User: The target is a putative pterin-4-alpha-carbinolamine dehydratase from Microbacteriaceae: MTRPQTLSPAETSDELRGSAFRHASGALSGSFRTPDFATGARLVALVAEIAEAMNHHPDVTLGWGSVTFALTSHDAGGVTARDLELARRISAAAKELGIEPESSSGG

The starting design is a 63-residue minibinder: PHQLRLNAAGLRAFARAVNEALRFAEEEDEEEDEAEERFKRRMARIFEDFARNGGELRFKRPD

Here is the predicted structure of the unmutated complex.
């Protein structure tokens, strides 16, 4: 019935300030530096639980030294408030595991 | 430089395997260092199996 409202990069900038996520090309993209595959796997398992609870799932790329999450709302054709919430919860899970973001300014 | 790409279904399956590995490590051994090492070894095996199988996780061997 109602279509979720998409948000522009300007509308998301305050929420994303200082986070691992940036808004570009209709998606939020966040990368995290990990010391090994096992640490990234732990983060992915926590994120899977969050995604199930929200019924909103990221695309995940898991490598040996990093994990990248891509968030978008396909039904809206862009970033919505649900993507921002998912990004926030992913960032909190990473922090709880001592995992450092990769992308903000250091990258 | 091998990578796992996981959509929603792949994410569910991978998370199930990780959570199982974590549960076994904690339930069988209360020493944190041994549990952590066992978990790391299982994850490394999963990654190598994925790389060996052309990027596909195999949990069952029907042969």
């Amino acid at each position: 019935m109602t279509r979720p409202q998409t948000l522009s990069p300007a509308e998301t900038s305050d929420e994303l300030r200082g986070s691992a996520f940036r808004h570009a090309s209709g998606a939020l993209s966040g990368s995290f530096r990990t010391p090994d595959f096992a640490t990234g796997a732990r983060l992915v398992a926590l994120v899977a639980e969050i995604a199930e609870a929200m019924n909103h799932h990221p695309d995940v790329t898991l490598g040996w030294g990093s994990v990248t999450f891509a968030l978008t709302s396909h039904d809206a054709g862009g970033v919505t408030a649900r993507d921002l919430e998912l990004a926030r919860r992913i960032s909190a899970a990473a922090k709880e595991l001592g995992i450092e973001p990769e992308s903000s300014s250091g990258g | 430089p091998h990578q796992l790409r996981l959509n929603a279904a792949g994410l569910r399956a991978f998370a199930r395997a990780v959570n199982e590995a974590l549960r076994f490590a904690e339930e069988e051994d209360e020493e944190e260092d041994e549990a952590e090492e066992r978990f790391k070894r299982r994850m490394a095996r999963i990654f190598e199996d994925f790389a060996r199988n052309g990027g596909e996780l195999r949990f069952k061997r029907p042969d």

How does it sit?

Advisor: Every structure and binding outcome here is computed rather than measured. The binder's strand pairs with the target's, with backbone hydrogen bonds from L4 and L6 to target L62 and V60. Its first helix lays L11, F14 and V18 on a nonpolar surface, while R12 forms a salt bridge with target E52. Its second helix gathers F39, M43 and F47 around target F37 and A38, with E36 and K40 bridging to target R42 and D36.

User: Binder loop residue Q3 rests against target T61. Does Q to V at position 3 make a better predicted binder?

Advisor: No, they are on par, so the starting design remains the running best. Valine touches target T61 and G63, while binder R12 loses its packing against target E52, possibly an even trade.

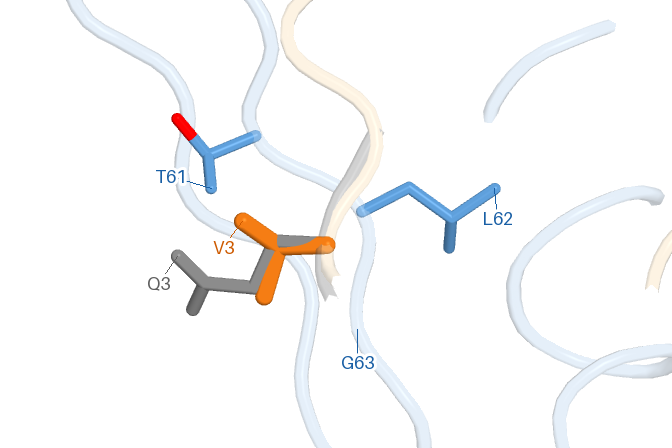
Q to V at position 3, with the old side chain gray, the new one orange, and target T61, L62 and G63 blue. Each close-up shows one of several predicted models, with close polar atoms joined by dashes; only those that persist from model to model count as bonds in the text.

User: In the binder's first helix, L11 meets target A48, P58 and V60. Is L to M at position 11 beneficial, detrimental or neutral?

Advisor: Neutral in the predictions, so leucine stays. Methionine keeps those contacts and reaches target V47, probably filling the same hydrophobic role.

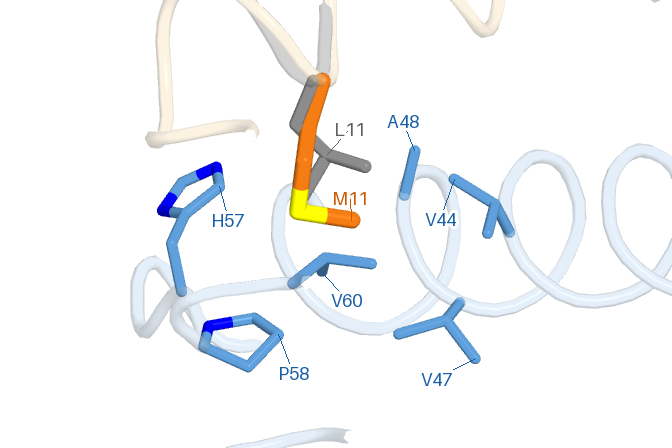
L to M at position 11, among target V47, A48, P58 and V60.

User: In that helix, A8 touches target H57. Imagine A to P at position 8: how would affinity compare?

Advisor: Predicted affinity is roughly unchanged, and alanine stays. Proline also touches H57, and its ring is probably tolerated this early in a helix.

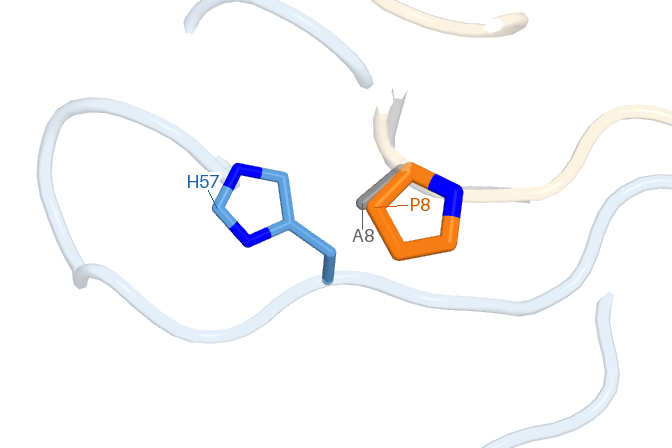
A to P at position 8, beside target H57.

User: Binder strand residue L4 contacts target F37 and L62. Is L to M at position 4 deleterious?

Advisor: No, it is predicted to be advantageous, and this mutant becomes the running best. Methionine keeps the same partners and backbone hydrogen bond, so the contacts don't explain the gain. Its flexible chain may simply fit more comfortably.

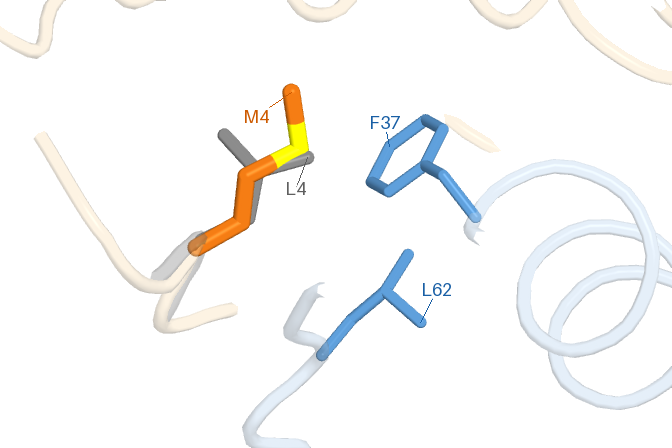
L to M at position 4, with target F37 and L62.

User: Binder L11 meets target A48, P58 and V60, and second-helix F39 lies against target A38 and R42. Do L to R at position 11 and F to N at position 39 improve predicted affinity?

Advisor: No, it is far poorer, and both are dropped. The mutant cannot be placed reliably on the target. Both edits put polar groups where hydrophobic ones packed, a likely cost, though neither is isolated.

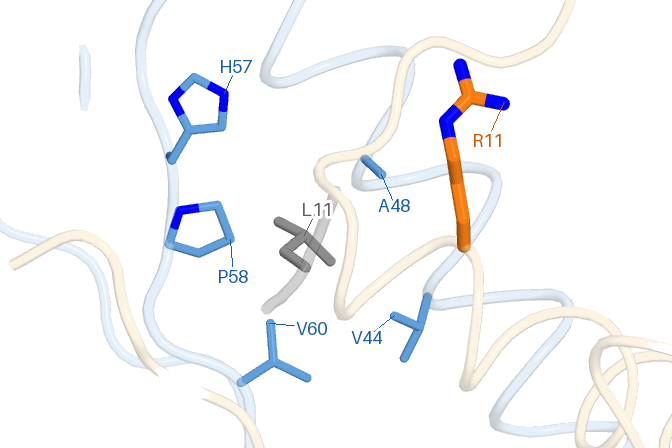
L to R at position 11, with the mutant overlaid on the earlier pose near target A48, P58 and V60.

User: Binder H2 grazes target L62, G63 and W64, first-helix N19 grazes target A45, and the binder's own R42 has no lasting target contact. Would H to P at position 2, N to R at position 19 and R to Y at position 42 make modelled binding better or worse?

Advisor: Better, and all three carry forward. P2 only brushes target G63 and the others have no steady partner, so the contacts leave the gain unexplained.

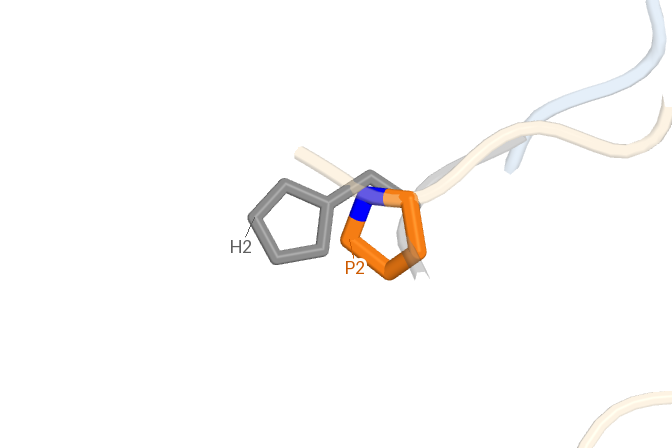
H to P at position 2, with no target residue close enough to draw.

User: Binder F24, E37 and E48 in the helices and E30 in a loop make no regular target contact. Do F to V at position 24, E to G at position 30, E to R at position 37 and E to I at position 48 make a better predicted binder?

Advisor: Yes, and this is the new running best. The new residues don't engage the target either. The binder's fold or reduced negative charge might matter, but no single edit can be credited.

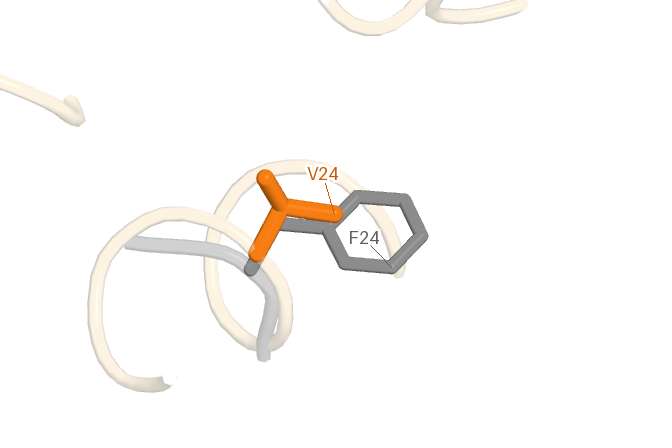
F to V at position 24, with no target residue in drawing range.

User: Binder F39 meets target A38 and R42, while K40 touches A38 and bridges to target D36. Which label fits F to Y at position 39 with K to I at position 40: beneficial, detrimental or neutral?

Advisor: Strongly detrimental in the predictions, so neither is kept. Tyrosine only skims target A45, isoleucine keeps A38 without the salt bridge, and binder M43 loses target A41. Lost packing and lost charge pairing may both contribute.

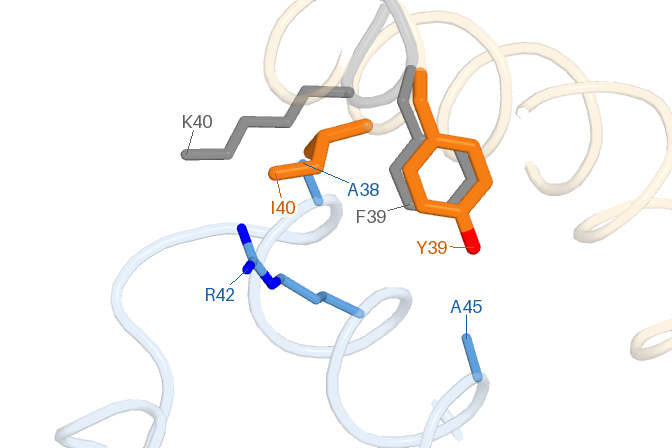
F to Y at position 39 and K to I at position 40, with the old binder overlaid on the new pose near target A38, R42 and A45.

User: Imagine only F to M at position 39, replacing that ring against target A38 and R42. How would affinity compare?

Advisor: Predicted affinity is far lower, so phenylalanine stays. Methionine loses A38 and scarcely reaches R42, and binder R12 loses a hydrogen bond to target H57. The ring's broad face seems to supply packing that a slimmer hydrophobic chain cannot.

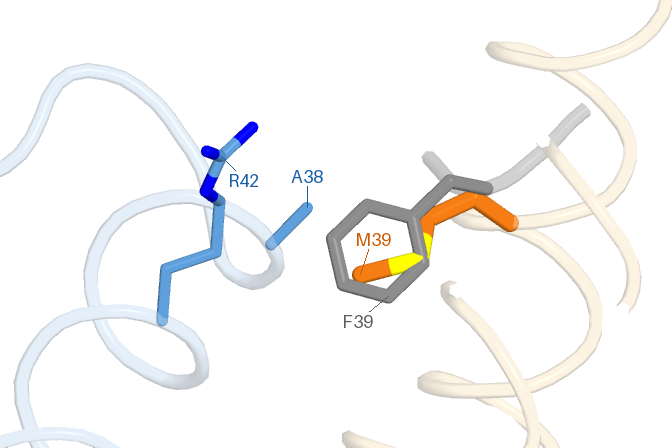
F to M at position 39, beside target A38 and R42.

User: Binder L11 now contacts target A48 and P58. First-helix L22 grazes target R42, which pairs with binder E36. Are L to F at position 11, L to I at position 22 and E to R at position 36 deleterious?

Advisor: Yes, severely so in the predictions, and all are discarded. F11 spreads onto target V44, V47, A51, H57 and V60, and I22 settles against R42, but R36 loses the salt bridge. Binder A8 loses H57, and binder R12 shifts its packing from target E52 to H57. Crowding or charge repulsion may outweigh the added contacts.

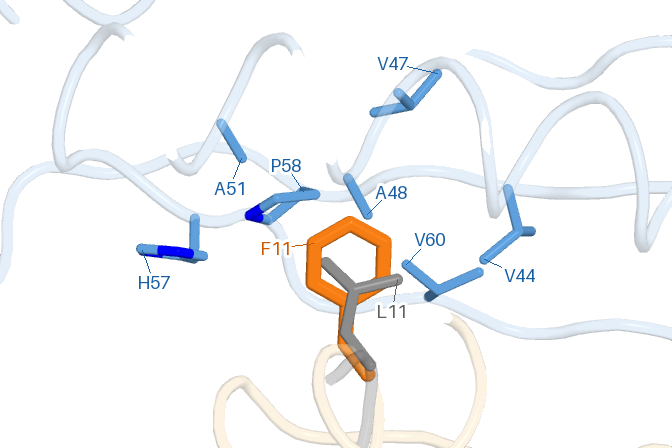
L to F at position 11, among target V44, V47, A48, A51, H57, P58 and V60.

User: Binder Q3 touches target T61, M4 and L6 hydrogen-bond to the target strand, and L11 meets target A48 and P58. Do Q to L at position 3, M to I at position 4, L to D at position 6 and L to F at position 11 improve affinity?

Advisor: No, expected affinity is far poorer, and the running best stands. No dependable bound arrangement emerges. Aspartate beside nonpolar target V60 may upset strand pairing, but the other edits could share the blame.

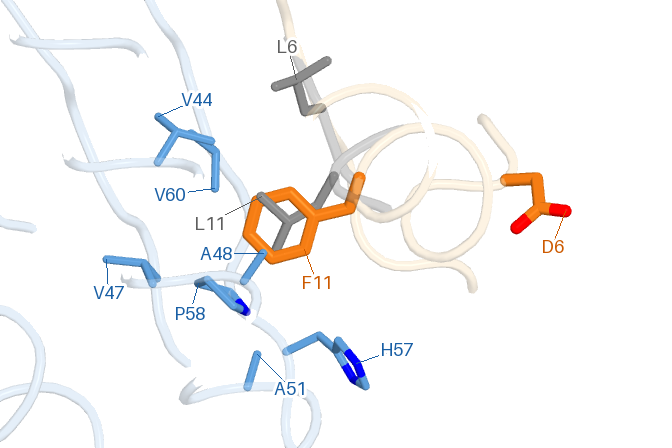
L to F at position 11 and L to D at position 6, near target A48, P58 and V60.

User: Binder strand residue R5 lightly touches target V60 and T61. Would R to T at position 5 make modelled binding better or worse?

Advisor: Neither, so arginine stays. Threonine makes the same glancing contacts, suggesting this side chain contributes little.

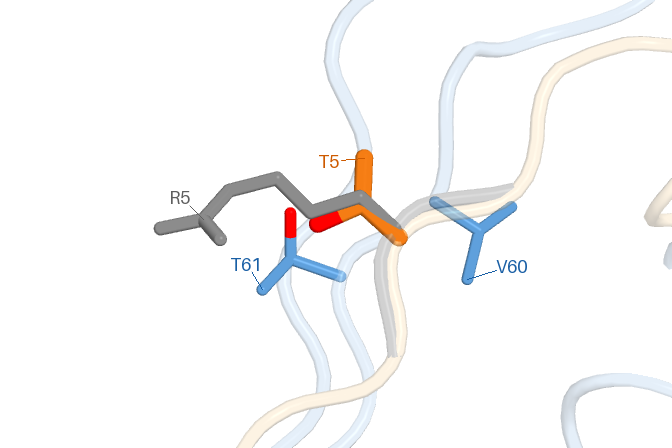
R to T at position 5, beside target V60 and T61.

User: Binder L11 meets target A48 and P58, E36 and K40 form their salt bridges, and second-helix F47 contacts target F37 and W64. Do L to V at position 11, E to F at position 36, K to G at position 40 and F to Q at position 47 make a better predicted binder?

Advisor: No, a far poorer one, and none is kept. Both bridges vanish, Q47 loses W64, and V11 trades P58 for target V60, though binder A15 gains target A45. Loosening the second helix's hold is a plausible cause.

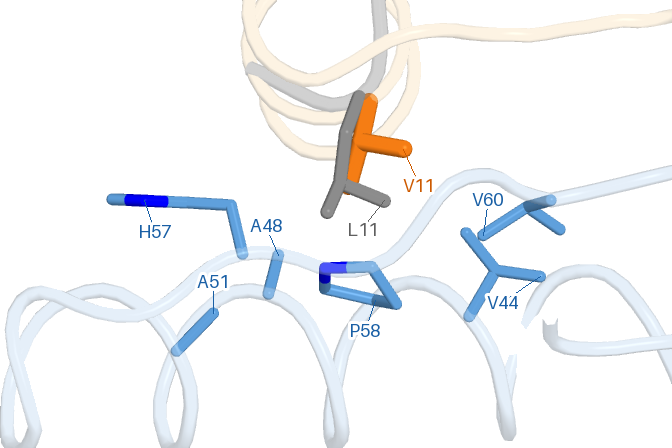
L to V at position 11, near target A48, P58 and V60.

User: F50, in the binder's second helix, has no consistent target partner. Is F to Y at position 50 beneficial, detrimental or neutral?

Advisor: Predicted to be beneficial, and it carries forward. Tyrosine has no consistent partner either, so contacts offer no explanation. Its hydroxyl might suit a partly exposed site.

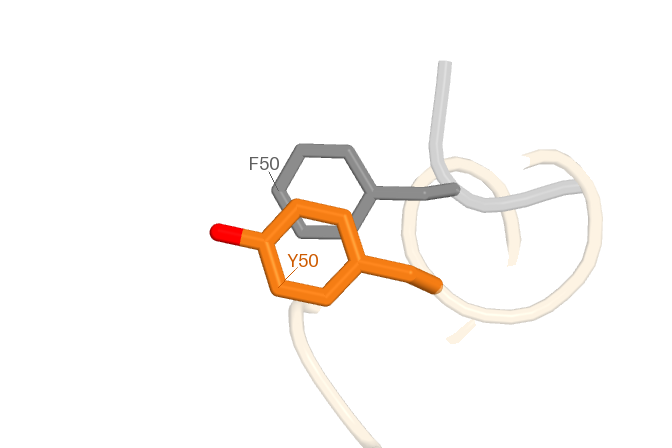
F to Y at position 50, with no target residue near enough to show.

User: A13, in the binder's first helix, also lacks steady target contact. With A to E at position 13, how would affinity compare?

Advisor: Computed affinity is comparable, so alanine stays. Glutamate gains no partner and probably faces solvent.

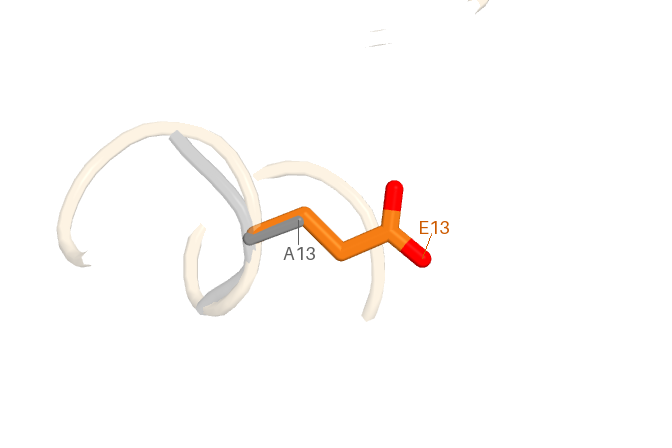
A to E at position 13, with no target residue close enough to appear.

User: Binder loop residue N7 brushes target P58 and D59, while first-helix A17 has no stable target contact. Are N to D at position 7 and A to L at position 17 deleterious?

Advisor: No, together they are predicted to be advantageous, and both are kept. D7 brushes the same residues and L17 gains none, so the cause is unclear.

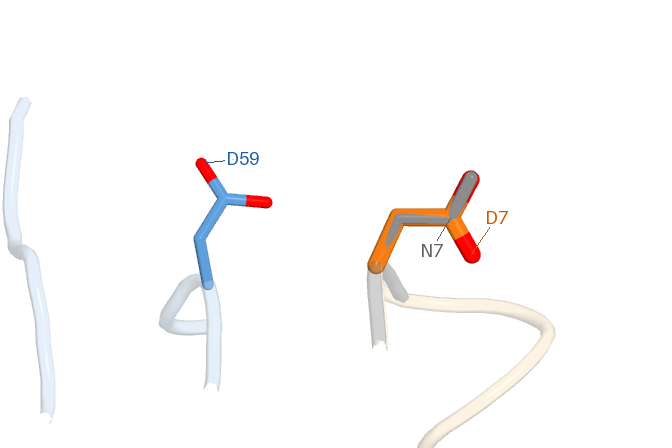
N to D at position 7, beside target D59.

User: Which design is best overall, and what does this target want?

Advisor: That last mutant, predicted to bind far better than the start: PPQMRLDAAGLRAFARLVREALRVAEEEDGEEDEAERRFKRYMARIFIDYARNGGELRFKRPD

It carries P2, M4, D7, L17, R19, V24, G30, R37, Y42, I48 and Y50.

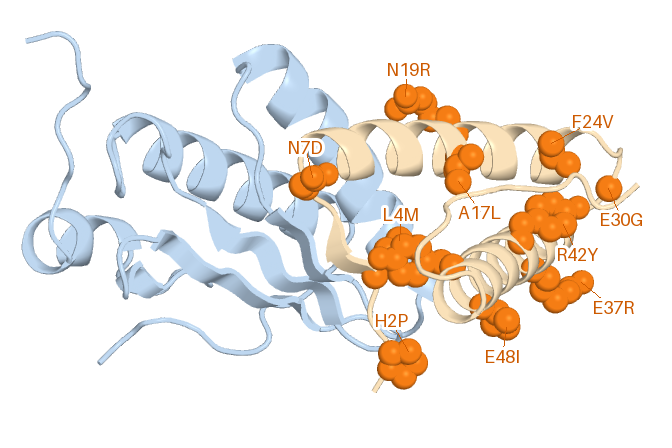
The final complex, with the target pale blue, the binder pale orange and side chains changed from the start as orange spheres.

The predictions favor a binder strand paired with target V60 and L62, with methionine at 4 and leucine retained at 6. Position 11 suits leucine or methionine, while arginine, phenylalanine and valine appear only in much poorer mutants carrying other edits. Binder F14, V18 and M43 supply hydrophobic packing and R12 pairs with target E52, though none of them is varied.

On the second helix, the clearest preference is phenylalanine at 39. Combined edits also suggest keeping aromatic F47 against target F37 and W64, acidic E36 opposite target R42, and basic K40 opposite target D36. The predictions disfavor putting charges in the hydrophobic contacts, replacing F39 or breaking those salt bridges. Most gains come from positions with little target contact, perhaps by supporting the binder's fold.